# Mutating a minibinder against ribosomal protein L23

The target is the 50S ribosomal protein L23 from Apibacter.

Target sequence: MSVLVRPIISEKANDVAEKRNRFTFLVNPRASKAEIKRAVEQAYGVQVTAVRTLISAPVVKTKYTKTGLQVAKSNKLKKAMVDVKEGQAIDVFGTI

Starting binder sequence: SDLADYLELLLNAFLFGEPEDREYIMERILKHWAKKQGISVIEALRFFRDLFERLANDPKVPPDIRRLFRIMIKVADELIKKNQ

A model of the two together, with the target as the first chain:
């Protein structure tokens, strides 16, 4: 399983602290912060300034089949929050 | 398919996100899908609400995901109310 799986929409971003161009990812539960930083920088061409990791939990997978839309639970992934350099952005819809 | 991908994005964003962000999450994802389909956000909300209801009652869907669909119906209803 690769380090980086996909970005997710996570935040309304009403943080009392500075606005911190932050994106949320589902990553390999075994991935280190350094591996996550490298994977995001390579995948999106951005400069990562911070990585925080949080809970691991089973993800949901969907697919269309002959019998319709299937929804099922899958392997655990880890939530990671990644801050990127001001002025840069990650297209969370780019992988769809 | 495109619909399956957006549904997957929405479900996982609800699972891993904060409850306070749920309206933002749904509105942002459905606005993006609506633009791609050439429809209004209210039309997209109604389409997905109907889909959530069907899947919330589908015995092939795991019970905890069916409960999540019921939460998503409530969020969709709030967004529909706000966008009328």
């Amino acid at each position: 399983m690769s380090v980086l799986v996909r970005p997710i929409i996570s935040e309304k971003a009403n943080d009392v602290a500075e606005k911190r161009n932050r994106f949320t990812f589902l990553v390999n539960p075994r991935a280190s912060k350094a591996e996550i930083k490298r994977a995001v920088e390579q995948a999106y061409g951005v400069q990562v300034t911070a990585v925080r990791t949080l809970i691991s939990a089973p993800v949901v997978k969907t697919k269309y089949t002959k019998t319709g839309l299937q929804v099922a639970k899958s392997n655990k992934l880890k939530k990671a929050m990644v801050d990127v350099k001001e002025g840069q952005a990650i297209d969370v819809f780019g992988t769809i | 398919s495109d619909l399956a991908d957006y549904l997957e994005l929405l479900l996982n964003a609800f699972l891993f996100g904060e409850p306070e962000d749920r309206e933002y999450i749904m509105e942002r994802i459905l606005k993006h899908w609506a633009k791609k389909q050439g429809i209004s956000v209210i039309e997209a909300l109604r389409f997905f609400r109907d889909l959530f209801e069907r899947l919330a009652n589908d015995p092939k869907v795991p019970p905890d995901i069916r409960r999540l669909f019921r939460i998503m119906i409530k969020v969709a209803d709030e967004l529909i109310k706000k966008n009328q």

Every structure and binding effect described here is a computational prediction rather than a measurement.

## Design 1

Mutating leucine 3 to methionine, in the binder's first helix, did essentially nothing to predicted binding. Leu3 had only grazed the target's Tyr64. Met3 lay against the target's Leu69, but the binder's Leu7 lost that same contact, so one hydrophobic contact may simply have replaced another. The starting design remained the best so far.

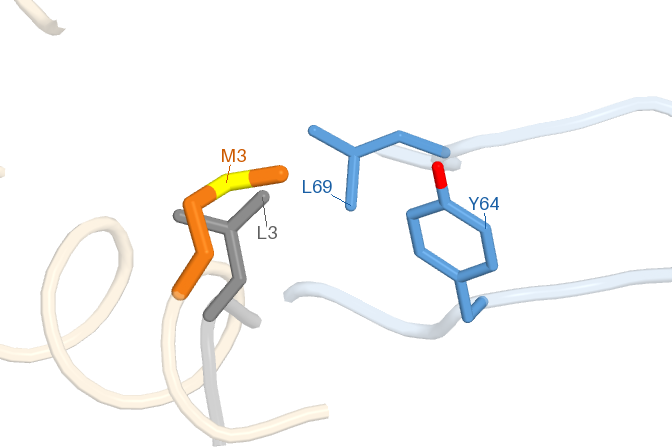
Leucine 3 to methionine beside the target's Tyr64 and Leu69, with the old side chain gray, the new one orange and target residues blue. Throughout, dashed lines are the polar contacts of just the one model drawn; only those that persist from model to model count as bonds in the text.

## Design 2

Upon mutation of histidine 32 to tryptophan, in the second helix, the complex was predicted to form less readily. His32 had rested against the target's Phe93, whereas Trp32 only brushed Ile96. The binder's Tyr6 and Leu9 also lost Phe93, although Arg28 gained it. The larger ring probably disturbed this hydrophobic cluster, and it was not kept.

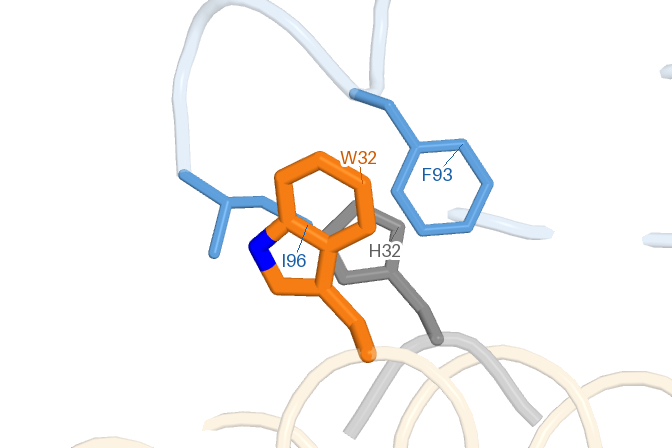
Histidine 32 to tryptophan, with the target's Phe93 and Ile96.

## Design 3

Together, aspartate 21 to valine, isoleucine 25 to valine and isoleucine 65 to methionine were detrimental to predicted binding. In the second helix, Val21 traded the target's Ser10 and Glu11 for Lys12, while Val25 held Ile9 but lost Ser10. In the fourth helix, Met65 preserved contact with the target's Val60 and Lys73. No single mutation could be blamed, and all were dropped.

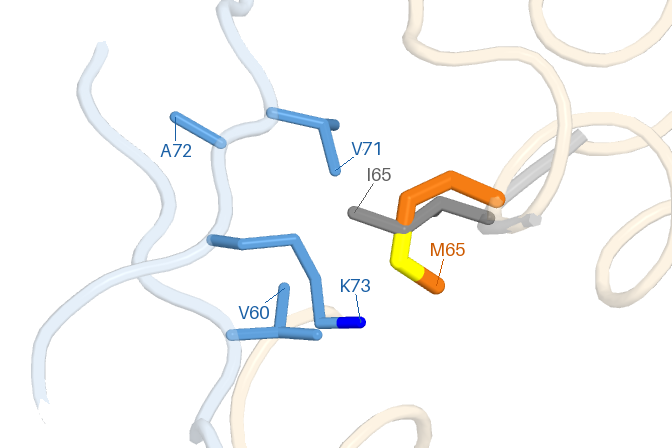
Isoleucine 65 to methionine, with the target's Val60, Val71, Ala72 and Lys73.

## Design 4

Compared with the best design so far, alanine 4 to proline came out positive for computed binding. Ala4 had offered a backbone hydrogen bond to the target's Thr62. Pro4 retained it and fitted its ring against Thr62, Lys63, Tyr64 and Leu69. Proline is well tolerated in a helix's first turn, so it likely added contact at little structural cost. This became the best design so far.

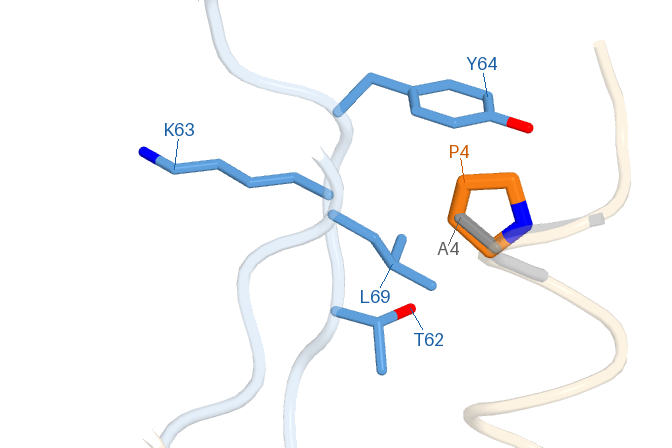
Alanine 4 to proline, with the target's Thr62, Lys63, Tyr64 and Leu69.

## Design 5

The isoleucine 29 to lysine variant reduced predicted binding. From the second helix, Ile29 had contacted the target's Ile9 and Phe93; Lys29 scarcely reached Ile9. The binder's Glu8 also lost its salt bridge to the target's Arg6. A charged side chain probably suited this nonpolar patch poorly, and Ile29 stayed.

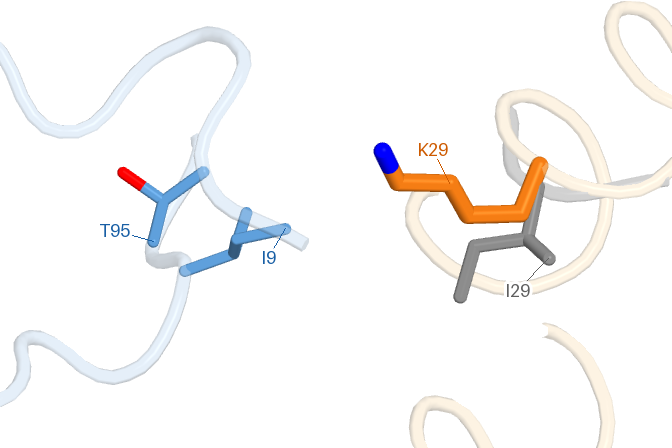
Isoleucine 29 to lysine near the target's Ile9 and Thr95, with the old binder laid onto the new pose.

## Design 6

With leucine 11 to tryptophan, arginine 28 to tyrosine and aspartate 64 to glutamine, the complex was predicted to form far less readily. Previously, Leu11 had touched the target's Val60, Arg28 had touched Ile9, and Asp64 had formed a salt bridge with Lys73. Added bulk or the lost charge might have mattered, but the binder could not be placed reliably enough to tell. None was kept.

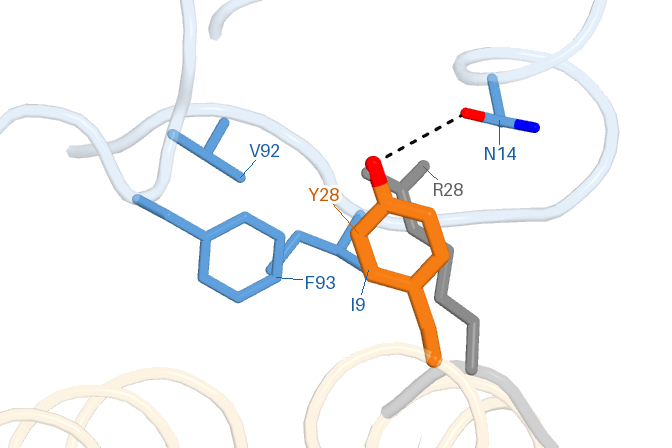
Arginine 28 to tyrosine, with the target's Ile9, Asn14, Val92 and Phe93.

## Design 7

For predicted binding, the combination of asparagine 12 to aspartate, isoleucine 65 to valine and phenylalanine 69 to tyrosine was unfavorable. Asn12 had hydrogen-bonded to the backbone of the target's Val60. Asp12, lacking the amide donor, instead formed a salt bridge with Arg6. Val65 retained only the target's Val60, and binder position 69 remained peripheral. The lost hydrogen bond was a plausible but unisolated cause, and the set was discarded.

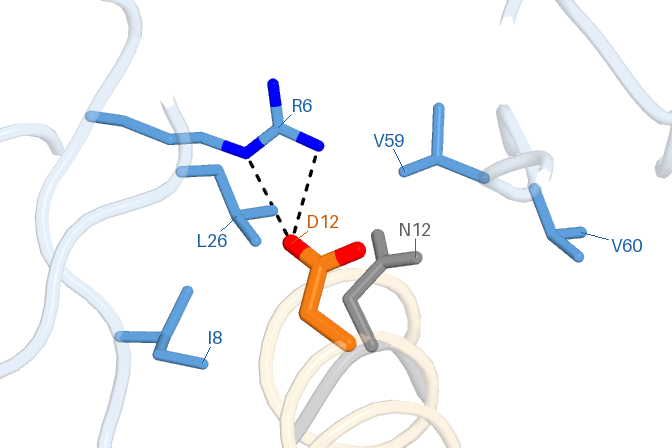
Asparagine 12 to aspartate, with the target's Arg6, Ile8, Leu26, Val59 and Val60.

## Design 8

Isoleucine 29 to threonine left computed binding about level with the best design so far. The smaller Thr29 made only glancing contact with the target's Ile9 and Phe93. Close packing here thus seemed dispensable, suggesting that lysine's earlier penalty came from its charge or length. Ile29 was retained.

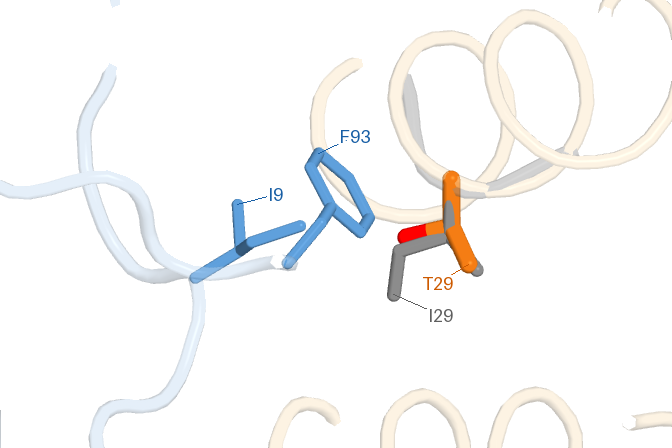
Isoleucine 29 to threonine, with the target's Ile9 and Phe93.

## Design 9

Changing lysine 60 to serine, in a binder loop, had essentially no effect on predicted binding. Lys60 had skimmed the target's Thr67 and Val71, and Ser60 skimmed only Val71. This position apparently contributed little, and the mutation was not carried forward.

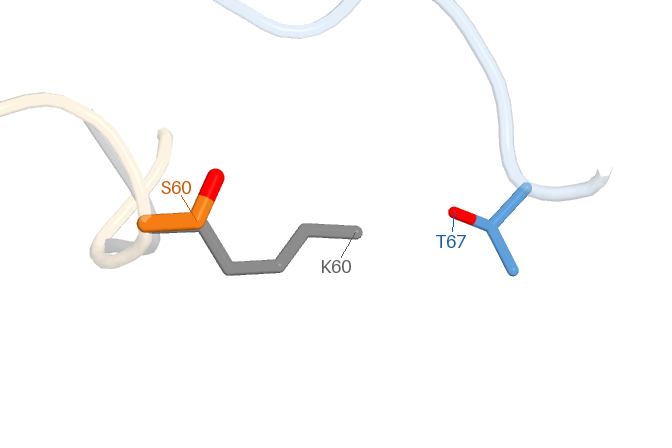
Lysine 60 to serine, with the target's Thr67.

## Design 10

Upon mutation of isoleucine 29 to tyrosine, valine 61 to isoleucine and isoleucine 65 to phenylalanine, the modelled complex formed much less readily. Ile29 had met the target's Ile9 and Phe93, Val61 had grazed Val71, and Ile65 had lain against Val60, Val71 and Lys73. All three replacements were larger, so crowding was possible, but no dependable binding arrangement emerged to confirm it. All were dropped.

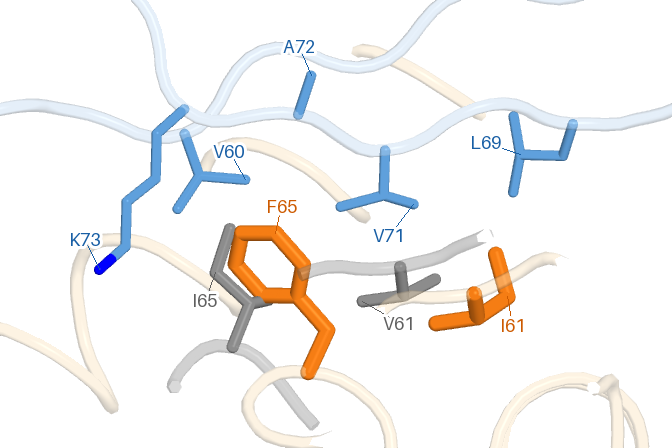
Isoleucine 65 to phenylalanine and valine 61 to isoleucine, with the target's Val60, Leu69, Val71, Ala72 and Lys73.

## Design 11

As far as predicted binding went, alanine 13 to serine was beneficial. In the first helix, Ala13 had made little contact with the target's Ile8 and Ile9. Ser13 settled against Ile9 and hydrogen-bonded to its backbone. The small hydroxyl probably satisfied a polar group in this target loop without crowding it. This became the best design so far.

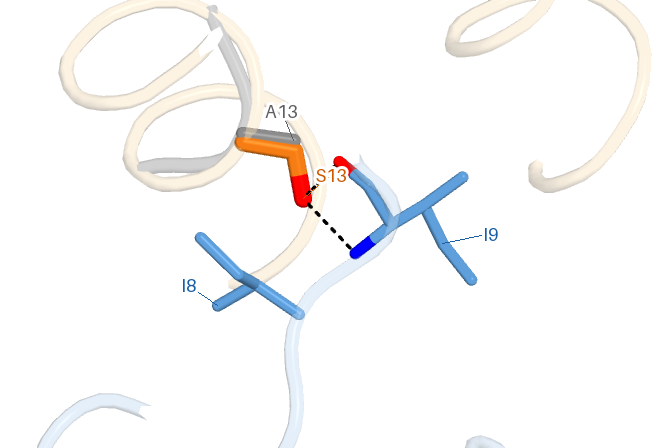
Alanine 13 to serine, with the target's Ile8 and Ile9.

## Design 12

Combining proline 4 to valine, serine 13 to lysine and arginine 28 to glutamate was strongly negative for computed binding. The mutations removed the proline ring and serine hydroxyl that had each helped earlier, and reversed a charge beside the target's Ile9 and Phe93. The modelled complex was too uncertain to reveal new contacts or apportion blame, and none was kept.

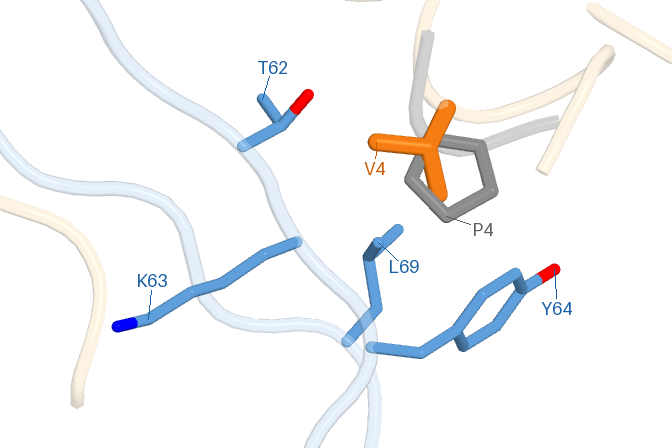
Proline 4 to valine, with the target's Thr62, Lys63, Tyr64 and Leu69.

## Design 13

The phenylalanine 16 to tyrosine variant greatly reduced predicted binding. From the first helix, Phe16 had nestled among the target's Ile8, Leu26, Ile55, Ala57, Val59 and Lys79. Tyr16 kept the backbone hydrogen bond to Lys79 and added a hydrogen bond to the backbone of Pro58, but packed against only Leu26 and Ala57. Accommodating the hydroxyl probably displaced the ring within this largely hydrophobic pocket. Phe16 stayed.

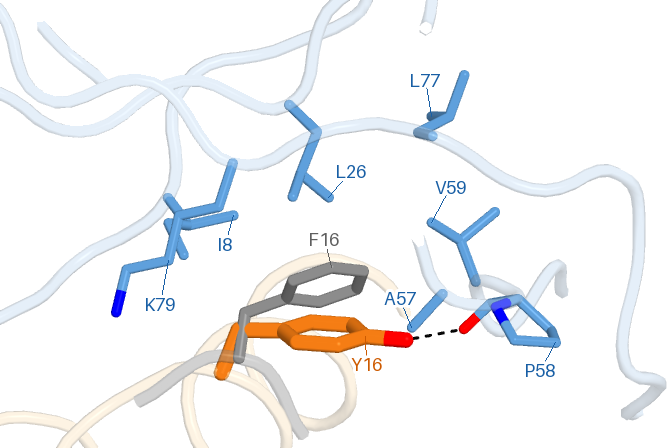
Phenylalanine 16 to tyrosine, with the target's Ile8, Leu26, Ala57, Pro58, Val59, Leu77 and Lys79.

## Design 14

With arginine 28 to glutamine, lysine 36 to arginine and isoleucine 65 to valine, the complex was predicted to form more readily. Lys36, in the second helix, had hardly reached the target's Ile96, whereas Arg36 hydrogen-bonded to its backbone. Gln28 drew back from the target's Ile9 and Phe93, and Val65 retained only Lys73. The binder's Leu9 gained the target's Arg6 and Val92. The new hydrogen bond may have helped, but credit belonged to the whole set, which became the best design so far.

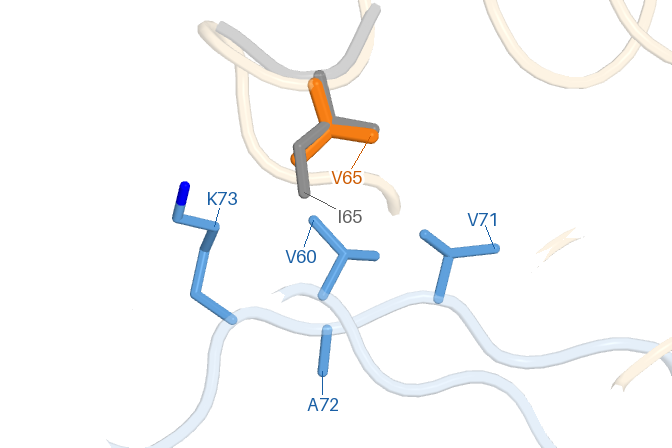
Isoleucine 65 to valine, with the target's Val60, Val71, Ala72 and Lys73.

## Design 15

For predicted binding, histidine 32 to methionine was neutral. Met32 preserved the contact with the target's Phe93, suggesting that a flexible, medium-sized side chain could fit where tryptophan had not. His32 was retained.

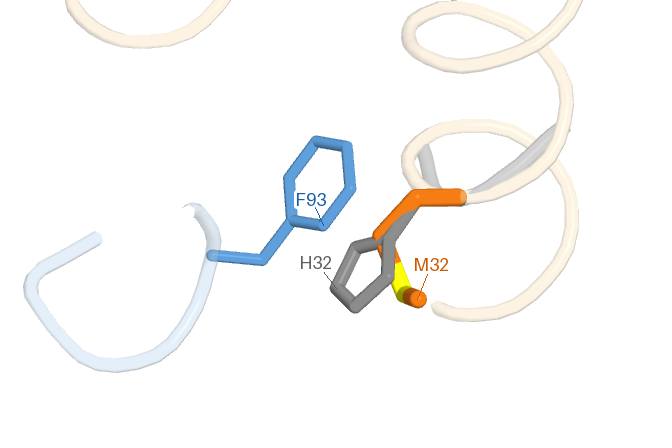
Histidine 32 to methionine, with the target's Phe93.

## Design 16

Against the best design so far, proline 4 to alanine, aspartate 5 to lysine and tyrosine 24 to asparagine came out sharply negative for computed binding. Ala4 kept the hydrogen bond to the target's Thr62 but lost packing with Thr62 and Leu69. Lys5, like Asp5, touched the target's Ile96. Tyr24 had covered the target's Ser10, Glu11 and Lys12, while Asn24 reached only Lys12. Reduced contact at both sites may have contributed, and the set was dropped.

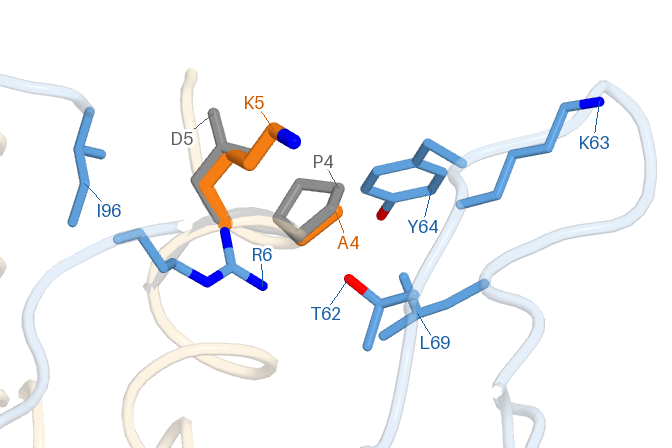
Proline 4 to alanine and aspartate 5 to lysine, with the target's Arg6, Thr62, Lys63, Tyr64, Leu69 and Ile96.

## The final design and what the target favors

Design 14 was the best overall, with a confidently modelled interface and far better predicted binding than the start. It carried Pro4, Ser13, Gln28, Arg36 and Val65.

Final binder sequence: SDLPDYLELLLNSFLFGEPEDREYIMEQILKHWAKRQGISVIEALRFFRDLFERLANDPKVPPDVRRLFRIMIKVADELIKKNQ

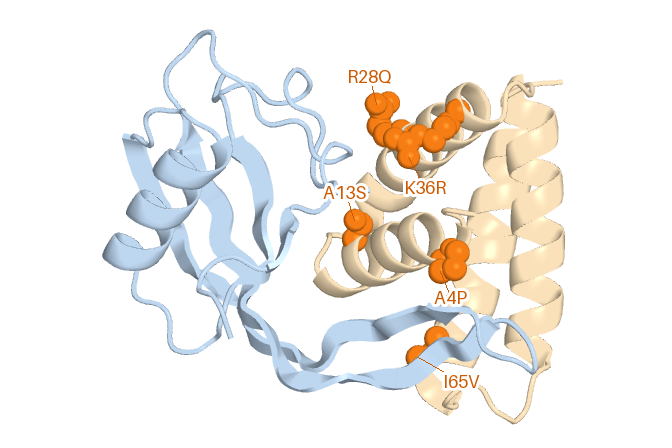
The final complex, with the target pale blue, the binder pale orange and the mutated side chains as orange spheres.

The predictions favored an interface carried by the binder's first helix: proline at position 4 against the target's Thr62, Tyr64 and Leu69, a small hydrogen-bonding serine at 13, and phenylalanine at 16 in the hydrophobic pocket. The binder's Glu8 and Asn12 bonded to the target's strand backbone, while Tyr6 and Leu9 covered Phe93 and Ile96, though none was tested alone.

Elsewhere on the binder, the models favored uncharged side chains of modest size at 29 and 32, and supported Gln28, Arg36 and Val65 as a group. Tyr24 and the salt bridge from Asp64 to the target's Lys73 persisted, while positions 3 and 60 tolerated the changes tried. The predictions argued against tyrosine at 16, lysine at 29 and tryptophan at 32 and, less certainly, against enlarging several interface residues at once.